# Nanobody substitutions at the interface with sporulation protein YabP

Target, sporulation protein YabP from Eubacteriales: MGFLEKLIRKKAPNGATAKRSRAMELHGQAIKYVTERVDENDNVVGRGGSISVRNGELLLFSSDKILLRADIASLDASYLLSGDGVVLTAPNLEEEGKERRYVAYFVYYRK

Starting nanobody, numbered sequentially along the chain: QVQLVESGGGLVQPGRSLRLSCAASGYSGVFVLMAWYRQAPGKQRELVASIFPDGDANYADSVKGRFTISRDNGKNTVYLQMNSLKPEDTAVYYCNVDGRDYWGQGTQVTVSS

Modelled complex:
């Protein structure tokens, strides 16, 4: 990852209570795009959708499917520095625990 | 290899306007999020504005109504129209793409009498 090895993001919580609190902040969040970094490219892998939290799990729903189902205890959820999204890193329970890292971009709040 | 080149900064009097440009080269796709940040001496880098490919944009409260972000997806270029400039807008302005921890040289904006 030459010049793009890290995303600009806030520190992720690492305690169980803090992880649950962060996940609840995301519950109900509408999603505009989901991207995944492959090699040096950020590929759009989902459009629309939302984040749900239930039964100790976070679900990232996008493009009419569950892109990520993660045990909150194993989830790293870091907001982008801009506040425009969240970087979600976890074993994906939909894929037998394969490690996934997604950037989920939020729908902007407009009033 | 993505390269970011900011331009359009300068020294201007309060109340004047500047238009910043940032060309992103070395990438054939469309960036999802393009943004402008600024950093004044002794301060942390802060978000000024951001924009998605469909034109949906967000602004820091301090610049709402004065600054306008826009983008040209075909050129992977993002712009910042800065009107009614104030001394507190003095900073180095940086563009950013997809929240990556990579930064160009930036372009200096100085607003002073």
């Amino acid at each position: 990852m030459g010049f793009l090895e890290k995303l600009i993001r806030k520190k992720a919580p690492n305690g169980a209570t803090a992880k649950r609190s962060r996940a609840m902040e995301l519950h109900g969040q509408a999603i505009k795009y989901v991207t995944e970094r492959v090699d040096e490219n950020d590929n759009v892998v989902g459009r629309g959708g939302s984040i749900s939290v239930r039964n100790g799990e976070l679900l990232l729903f996008s493009s009419d499917k569950i892109l990520l189902r993660a045990d909150i205890a194993s989830l790293d959820a870091s907001y982008l520095l801009s506040g425009d999204g969240v970087v979600l890193t976890a074993p994906n329970l939909e894929e037998e625990g394969k490690e996934r890292r997604y950037v989920a971009y939020f729908v902007y709040y407009r009033k | 290899q993505v390269q970011l080149v900011e331009s359009g900064g300068g020294l201007v009097q309060p109340g004047r306007s500047l238009r910043l440009s940032c060309a992103a080269s070395g990438y054939s796709g469309v960036f999802v999020l393009m943004a402008w940040y600024r950093q004044a001496p002794g301060k942390q880098r802060e978000l000024v504005a951001s924009i998605f490919p469909d034109g949906d944009a967000n602004y820091a409260d301090s610049v709402k109504g004065r600054f306008t972000i826009s983008r040209d997806n075909g050129k992977n270029t993002v712009y910042l129209q800065m009107n009614s400039l104030k001394p507190e807008d003095t900073a180095v302005y940086y563009c950013n793409v997809d929240g990556r921890d990579y930064w160009g040289q930036g372009t200096q904006v100085t607003v002073s009498s």

All structures and binding effects were predictions drawn from modelled interfaces, not measurements.

1. The P53I+D98P+G99A candidate scored above the starting design and became the parent. In CDR3, Asp98 had lain near the like-charged target Asp42, whereas Pro98 packed against target Ser82, and Ala99 reached target Val103. In CDR2, Ile53 kept the contact with target Tyr33. Less repulsion and better packing may have helped, but the pose shifted and no substitution was isolated.

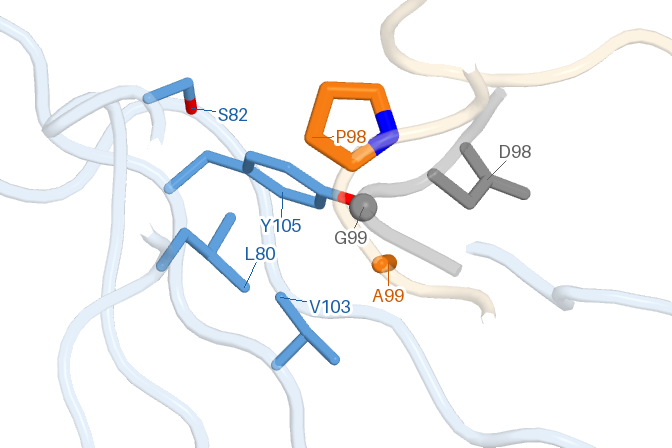
D98P+G99A near target Ser82 and Val103, with the old binder laid onto the new pose (old side chains gray, new orange, target residues blue). The close-ups each come from a single predicted structure, whose polar contacts are dashed; only those that persist from model to model count as bonds in the text.

2. S28T left predicted binding essentially unchanged, and the parent was kept. Ser28 in CDR1 had hydrogen-bonded to target Asn41, which threonine only grazed, suggesting that this bond contributed little.

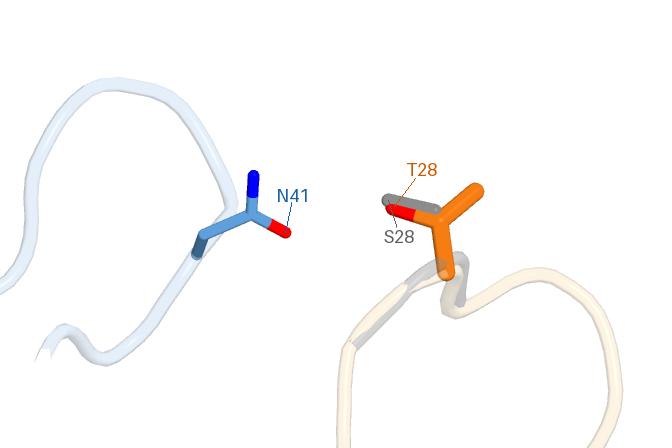
S28T beside target Asn41.

3. S28T+A99G+R100E was predicted to destabilize the complex greatly. Thr28 retained the bond to target Asn41, but Gly99 lost target Val103. Arg100 had formed salt bridges with target Glu40 and Asp42; glutamate instead paired with target Arg37 and faced repulsion from Asp42. Since S28T alone was neutral, the CDR3 changes were the likelier cause.

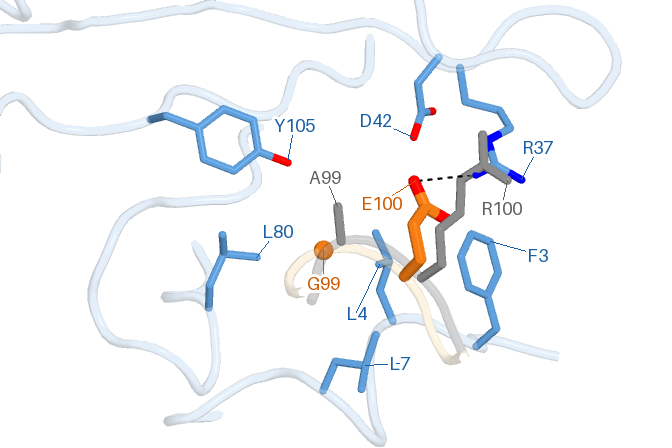
A99G+R100E with target Leu7, Arg37, Asp42 and Leu80.

4. With D54W, the candidate scored far below the parent and could not be placed reliably. Asp54 in CDR2 had formed a salt bridge with target Lys32, which a bulky, uncharged indole could not reproduce.

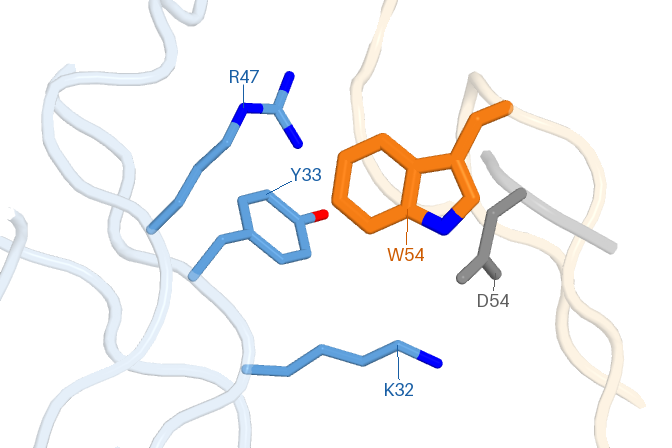
D54W near target Lys32, Tyr33 and Arg47.

5. L33F was predicted to diminish binding sharply. Like leucine, this CDR1 phenylalanine packed against target Asp84 and Tyr105, although binder Asn58 lost its hydrogen bond to Asp84. The ring may have crowded the site, but the contacts hardly explained so large a drop.

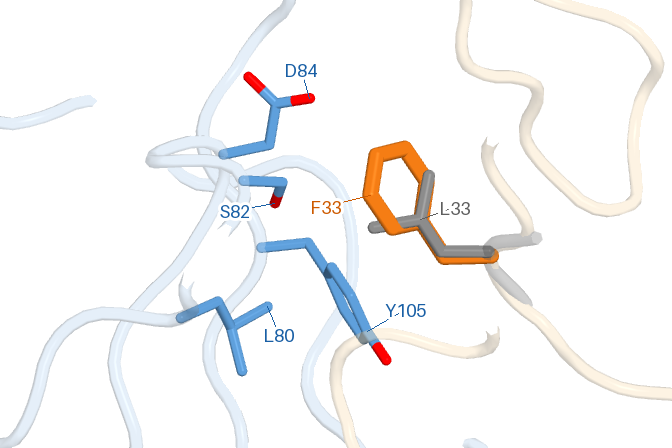
L33F beside target Asp84 and Tyr105.

6. The Y27F candidate scored below the parent. Tyr27 in CDR1 had rested against target Asn41 and hydrogen-bonded to the backbone of Asp42, while phenylalanine only packed against target Glu40 and Asn41. A large ring with no polar group probably suited this polar patch poorly.

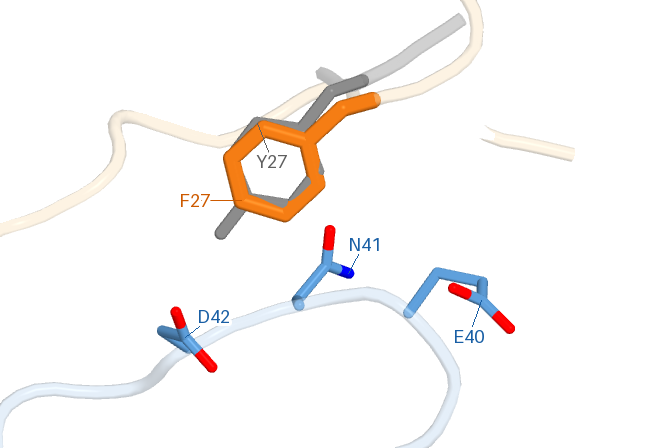
Y27F with target Glu40, Asn41 and Asp42.

7. D101Y was predicted to destabilize the complex severely, and no dependable pose emerged. Asp101 in CDR3 had packed against target Leu4 and Ile8. Those hydrophobic neighbours might have seemed to suit tyrosine, so the contacts left the loss unexplained.

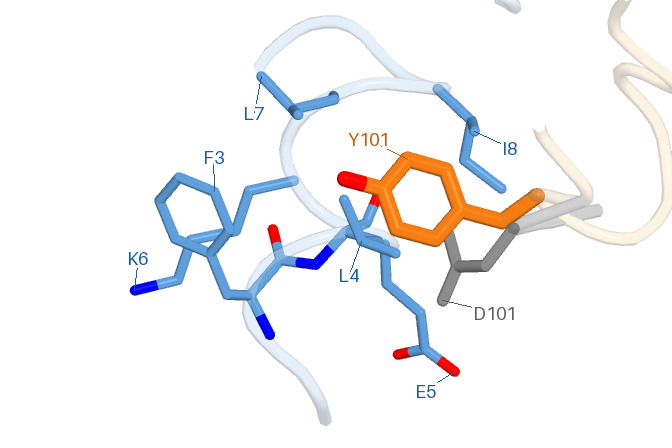
D101Y laid onto the parent's pose, near target Leu4, Lys6 and Ile8.

8. I53P+A99G+R100E scored far below the parent, with its placement uncertain. The substitutions restored the original proline beside target Tyr33, removed the methyl group touching target Val103, and reversed the charge paired with target Glu40 and Asp42. A99G+R100E had now featured in two large losses.

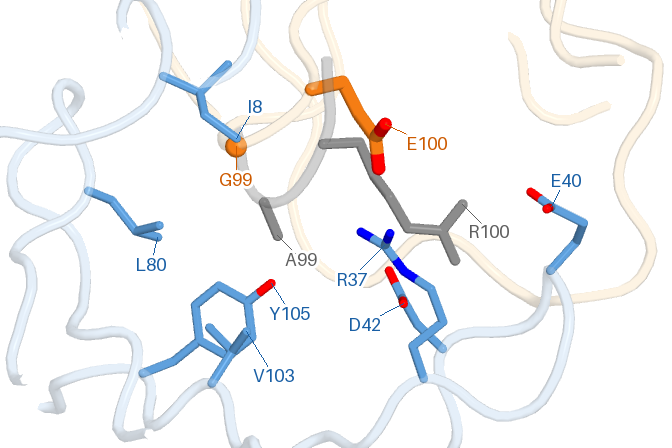
A99G+R100E laid onto the parent's pose, with target Arg37, Glu40, Asp42 and Val103.

9. For L33I+F52Q+Y102R, predicted binding diminished greatly and no credible pose was found. In the parent, Leu33 and Phe52 had both packed against target Asp84 and Tyr105, Phe52 had also touched target Lys32 and Tyr33, and Tyr102 had hydrogen-bonded to target Glu40. Losing the ring that lay against two target tyrosines was one plausible cause.

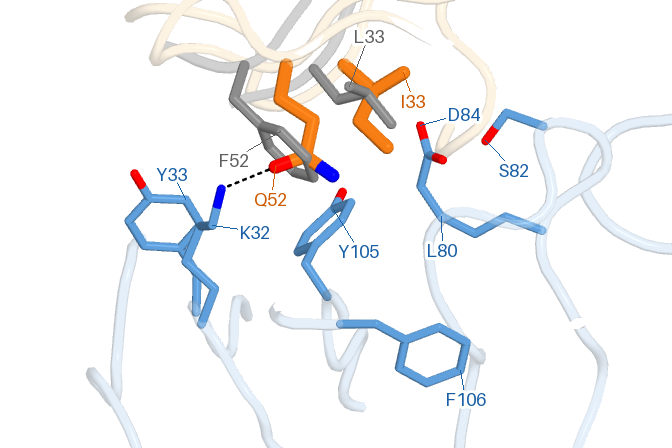
L33I+F52Q near target Lys32, Tyr33, Asp84 and Tyr105.

10. I53K+P98Y+R100N was predicted to destabilize the complex. In a shifted pose, Lys53 gave up target Tyr33 and approached the like-charged target Arg47. Tyr98 left target Ser82 for Arg37 and Asp42, hydrogen-bonding to the arginine, while Asn100 touched target Leu81. The new contacts apparently did not offset the repulsion and the lost salt bridges of Arg100.

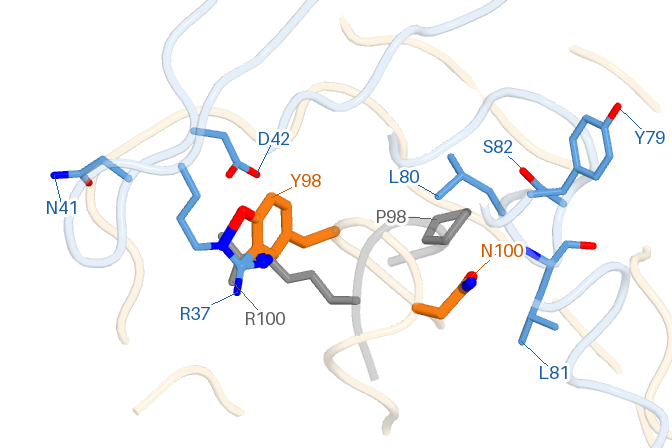
P98Y+R100N with target Arg37, Asp42, Leu81 and Ser82.

11. Y27H+V32I+A99R scored far below the parent and bound in a different modelled pose. His27 made no lasting contact, and Ile32 merely brushed target Tyr108, whereas Val32 in CDR1 had packed against target Tyr33, Thr35 and Tyr105. Arg99 lay by target Gln29, Tyr79 and Phe106. The larger side chains at 32 and 99 may not have fitted the original arrangement.

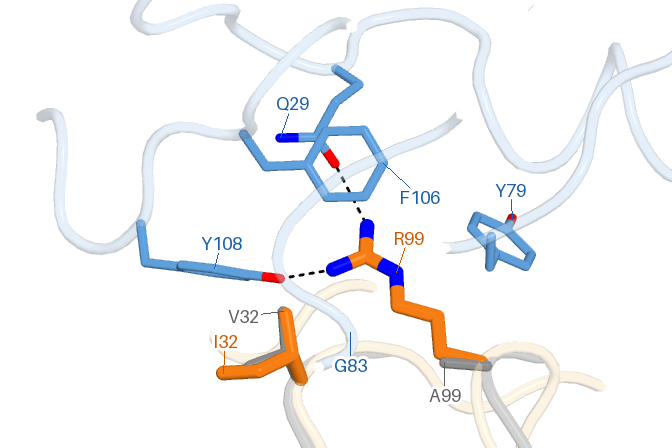
V32I+A99R with target Gln29, Tyr79, Phe106 and Tyr108, the old binder laid onto the new pose.

12. A large loss of binding was predicted for S28Q+N58Y+P98T, whose pose remained unresolved. The replaced residues had supplied hydrogen bonds to target Asn41 and Asp84 and packing against target Ser82. Removing proline may also have loosened CDR3, but the effects could not be separated.

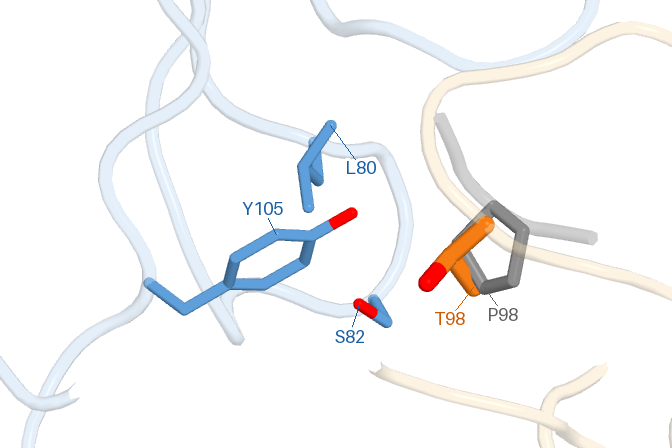
P98T near target Leu80, Ser82 and Tyr105.

13. R100E alone scored below the parent. The pose shifted, Glu100 formed a salt bridge with target Arg37, and binder Tyr102 gained a hydrogen bond to the same residue. These gains probably did not repay two lost salt bridges and repulsion from target Asp42. The drop was smaller than in candidate 3, hinting that A99G had added to the cost there.

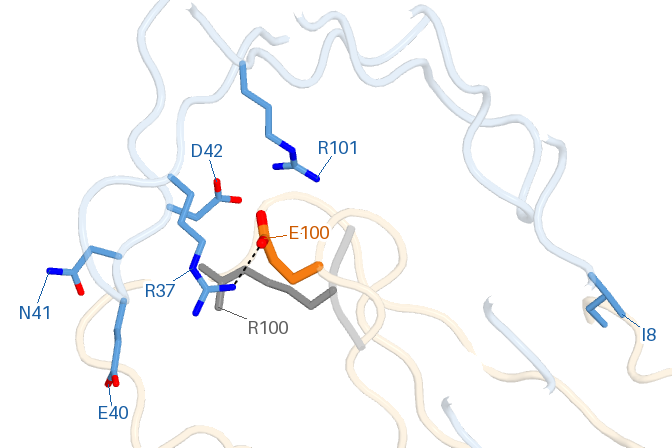
R100E among target Arg37, Glu40 and Asp42.

14. A99F was predicted to diminish binding greatly. Alanine had packed only against target Val103, while phenylalanine also reached target Asp42, Leu80 and Tyr105, and binder Asn58 lost its bond to target Asp84. The extra contacts probably reflected crowding in a space better suited to a methyl group.

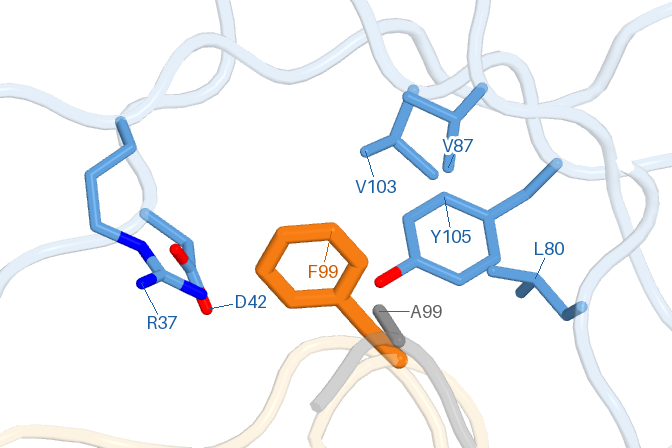
A99F with target Asp42, Leu80, Val103 and Tyr105.

15. Y27N was predicted to stabilize the complex, and this candidate became the parent. Asn27 only skimmed target Glu40 and Asn41, giving up the tyrosine's bond to target Asp42, and Asn58 lost its bond to target Asp84. However, the binder's Gly29 backbone now bonded to Asn41, and framework Gln44 and Arg45 packed against target Phe3. Removing the ring, which Y27F had retained, may have let CDR1 settle better.

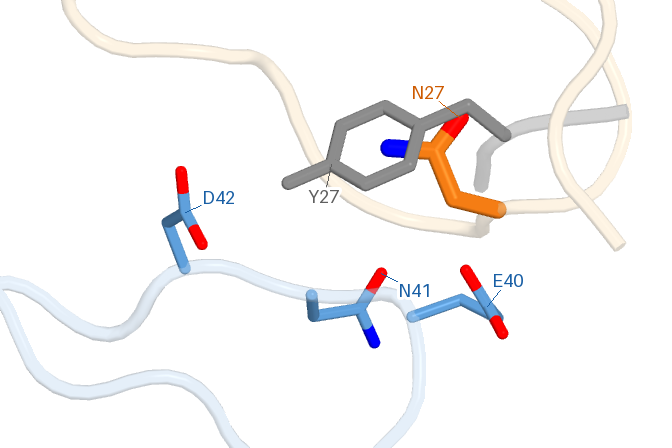
Y27N beside target Glu40, Asn41 and Asp42.

16. F31E+P98L+Y102W scored far below the new parent and yielded no trustworthy pose. Phe31 in CDR1 had lightly touched target Glu40 and Asp42, so glutamate there risked repulsion. The candidate also lacked the proline against target Ser82 and the Tyr102 hydrogen bonds to target Arg37 and Glu40. Any of these changes could have contributed.

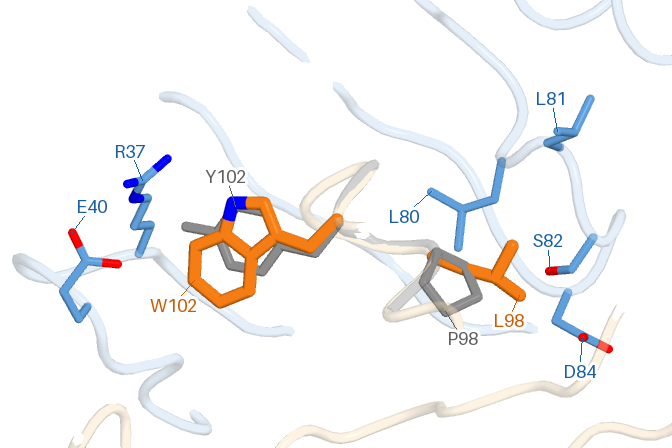
P98L+Y102W laid onto the parent's pose, near target Arg37, Glu40 and Ser82.

17. Predicted binding diminished with N58R. Asn58 in CDR2 had hydrogen-bonded to target Arg110; arginine instead formed a salt bridge with target Asp84, bonded to the Phe106 backbone and packed against Tyr108. Elsewhere, binder Gln44 lost target Phe3 and binder Asp101 lost a salt bridge with target Lys10. In this background, the distant losses may have outweighed the local gains.

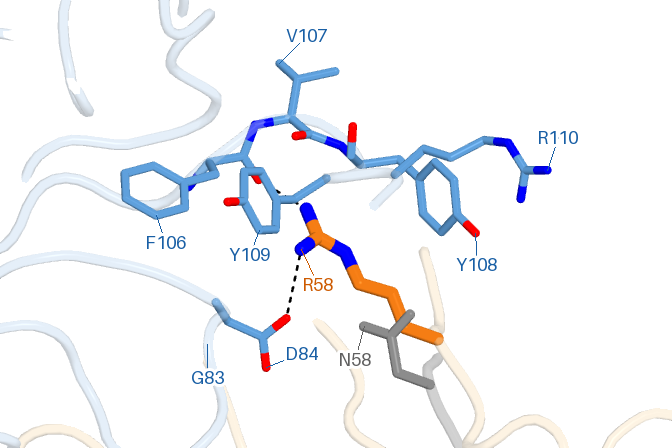
N58R with target Asp84, Phe106, Tyr108 and Arg110.

18. S28A+N58R+R100Y was predicted to boost binding and became the parent. Ala28, like serine, scarcely touched target Asn41, and Arg58 again engaged target Asp84 and Tyr108. Tyr100 gave up arginine's salt bridges but packed against target Arg37 and Asp42 and hydrogen-bonded to the latter. The binder gained backbone bonds from Asn27 to Asn41 and from Val32 to Asp42, although Tyr102 lost target Arg37 and Trp103 lost target Leu81. A neutral residue at 100 may have suited the mixed charges, but R100Y was never tested alone. Since N58R by itself had scored lower, the gain presumably required at least one of its companions.

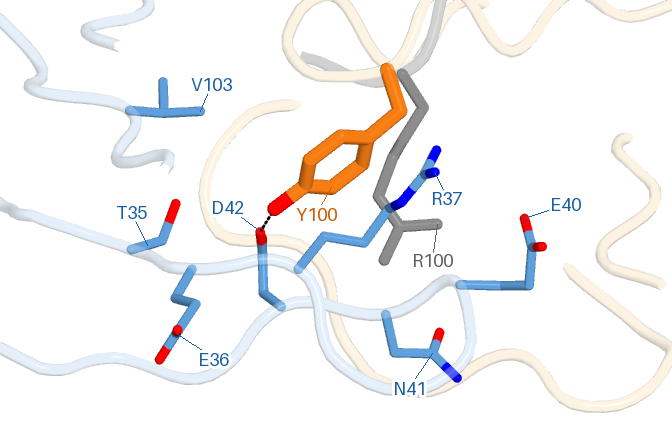
R100Y among target Arg37, Glu40 and Asp42.

19. F31T+F52W+D56Y was predicted to destabilize the complex greatly. Thr31 lost the packing against target Asn41. Trp52 kept the three target tyrosines but exchanged target Lys32 for Asp84, and Tyr56 traded a salt bridge with Lys32 for packing against target Arg110. The backbone bonds of binder Asn27 and Val32 also disappeared. Weaker anchoring of both CDR1 and CDR2 probably outweighed the new contacts.

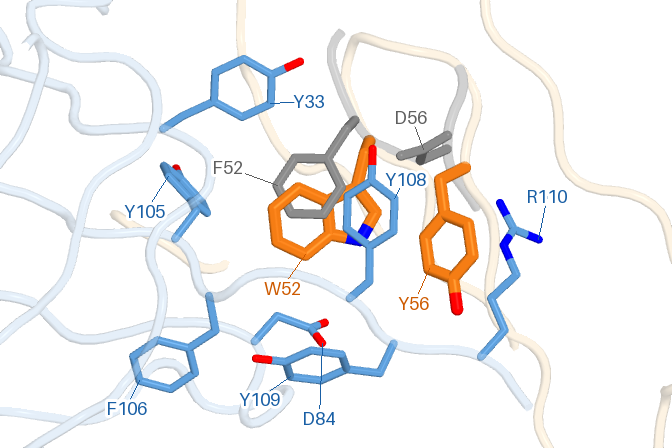
F52W+D56Y near target Tyr33, Tyr105, Tyr108 and Arg110.

The best design was candidate 18, carrying Y27N+S28A+P53I+N58R+D98P+G99A+R100Y. It scored far above the starting nanobody, and its interface was predicted with confidence.

Final sequence: QVQLVESGGGLVQPGRSLRLSCAASGNAGVFVLMAWYRQAPGKQRELVASIFIDGDARYADSVKGRFTISRDNGKNTVYLQMNSLKPEDTAVYYCNVPAYDYWGQGTQVTVSS

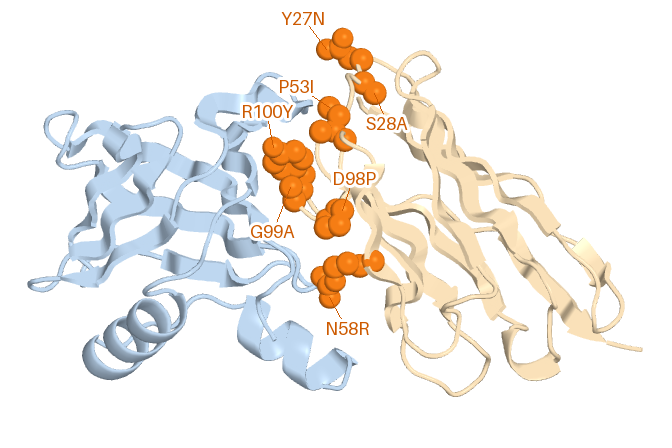
The final complex, with the target pale blue, the binder pale orange and the side chains that differ from the start as orange spheres.

The predictions favored a hydrophobic centre of binder Val32, Leu33, Phe52 and Ile53 against target Tyr33, Tyr105 and Tyr108. Around it, acidic Asp54 and Asp56 paired with target Lys32, and Asp101 with target Lys10. Binder Ser50 and Arg58 engaged target Asp84, although the arginine was favored only in combination. Framework residues added packing against target Phe3, Leu4, Leu81 and Ser82.

Along target Glu40, Asn41 and Asp42, the predictions preferred a small polar residue at binder position 27, with backbone hydrogen bonds from CDR1. In CDR3, the best design placed proline at 98 against target Ser82, alanine at 99 against target Val103, neutral tyrosine at 100 by target Arg37 and Asp42, and Tyr102 on target Glu40. The predictions argued against phenylalanine at 27, 33 or 99, bulky aromatics in place of Asp54 or Asp101, and acidic side chains close to target Asp42.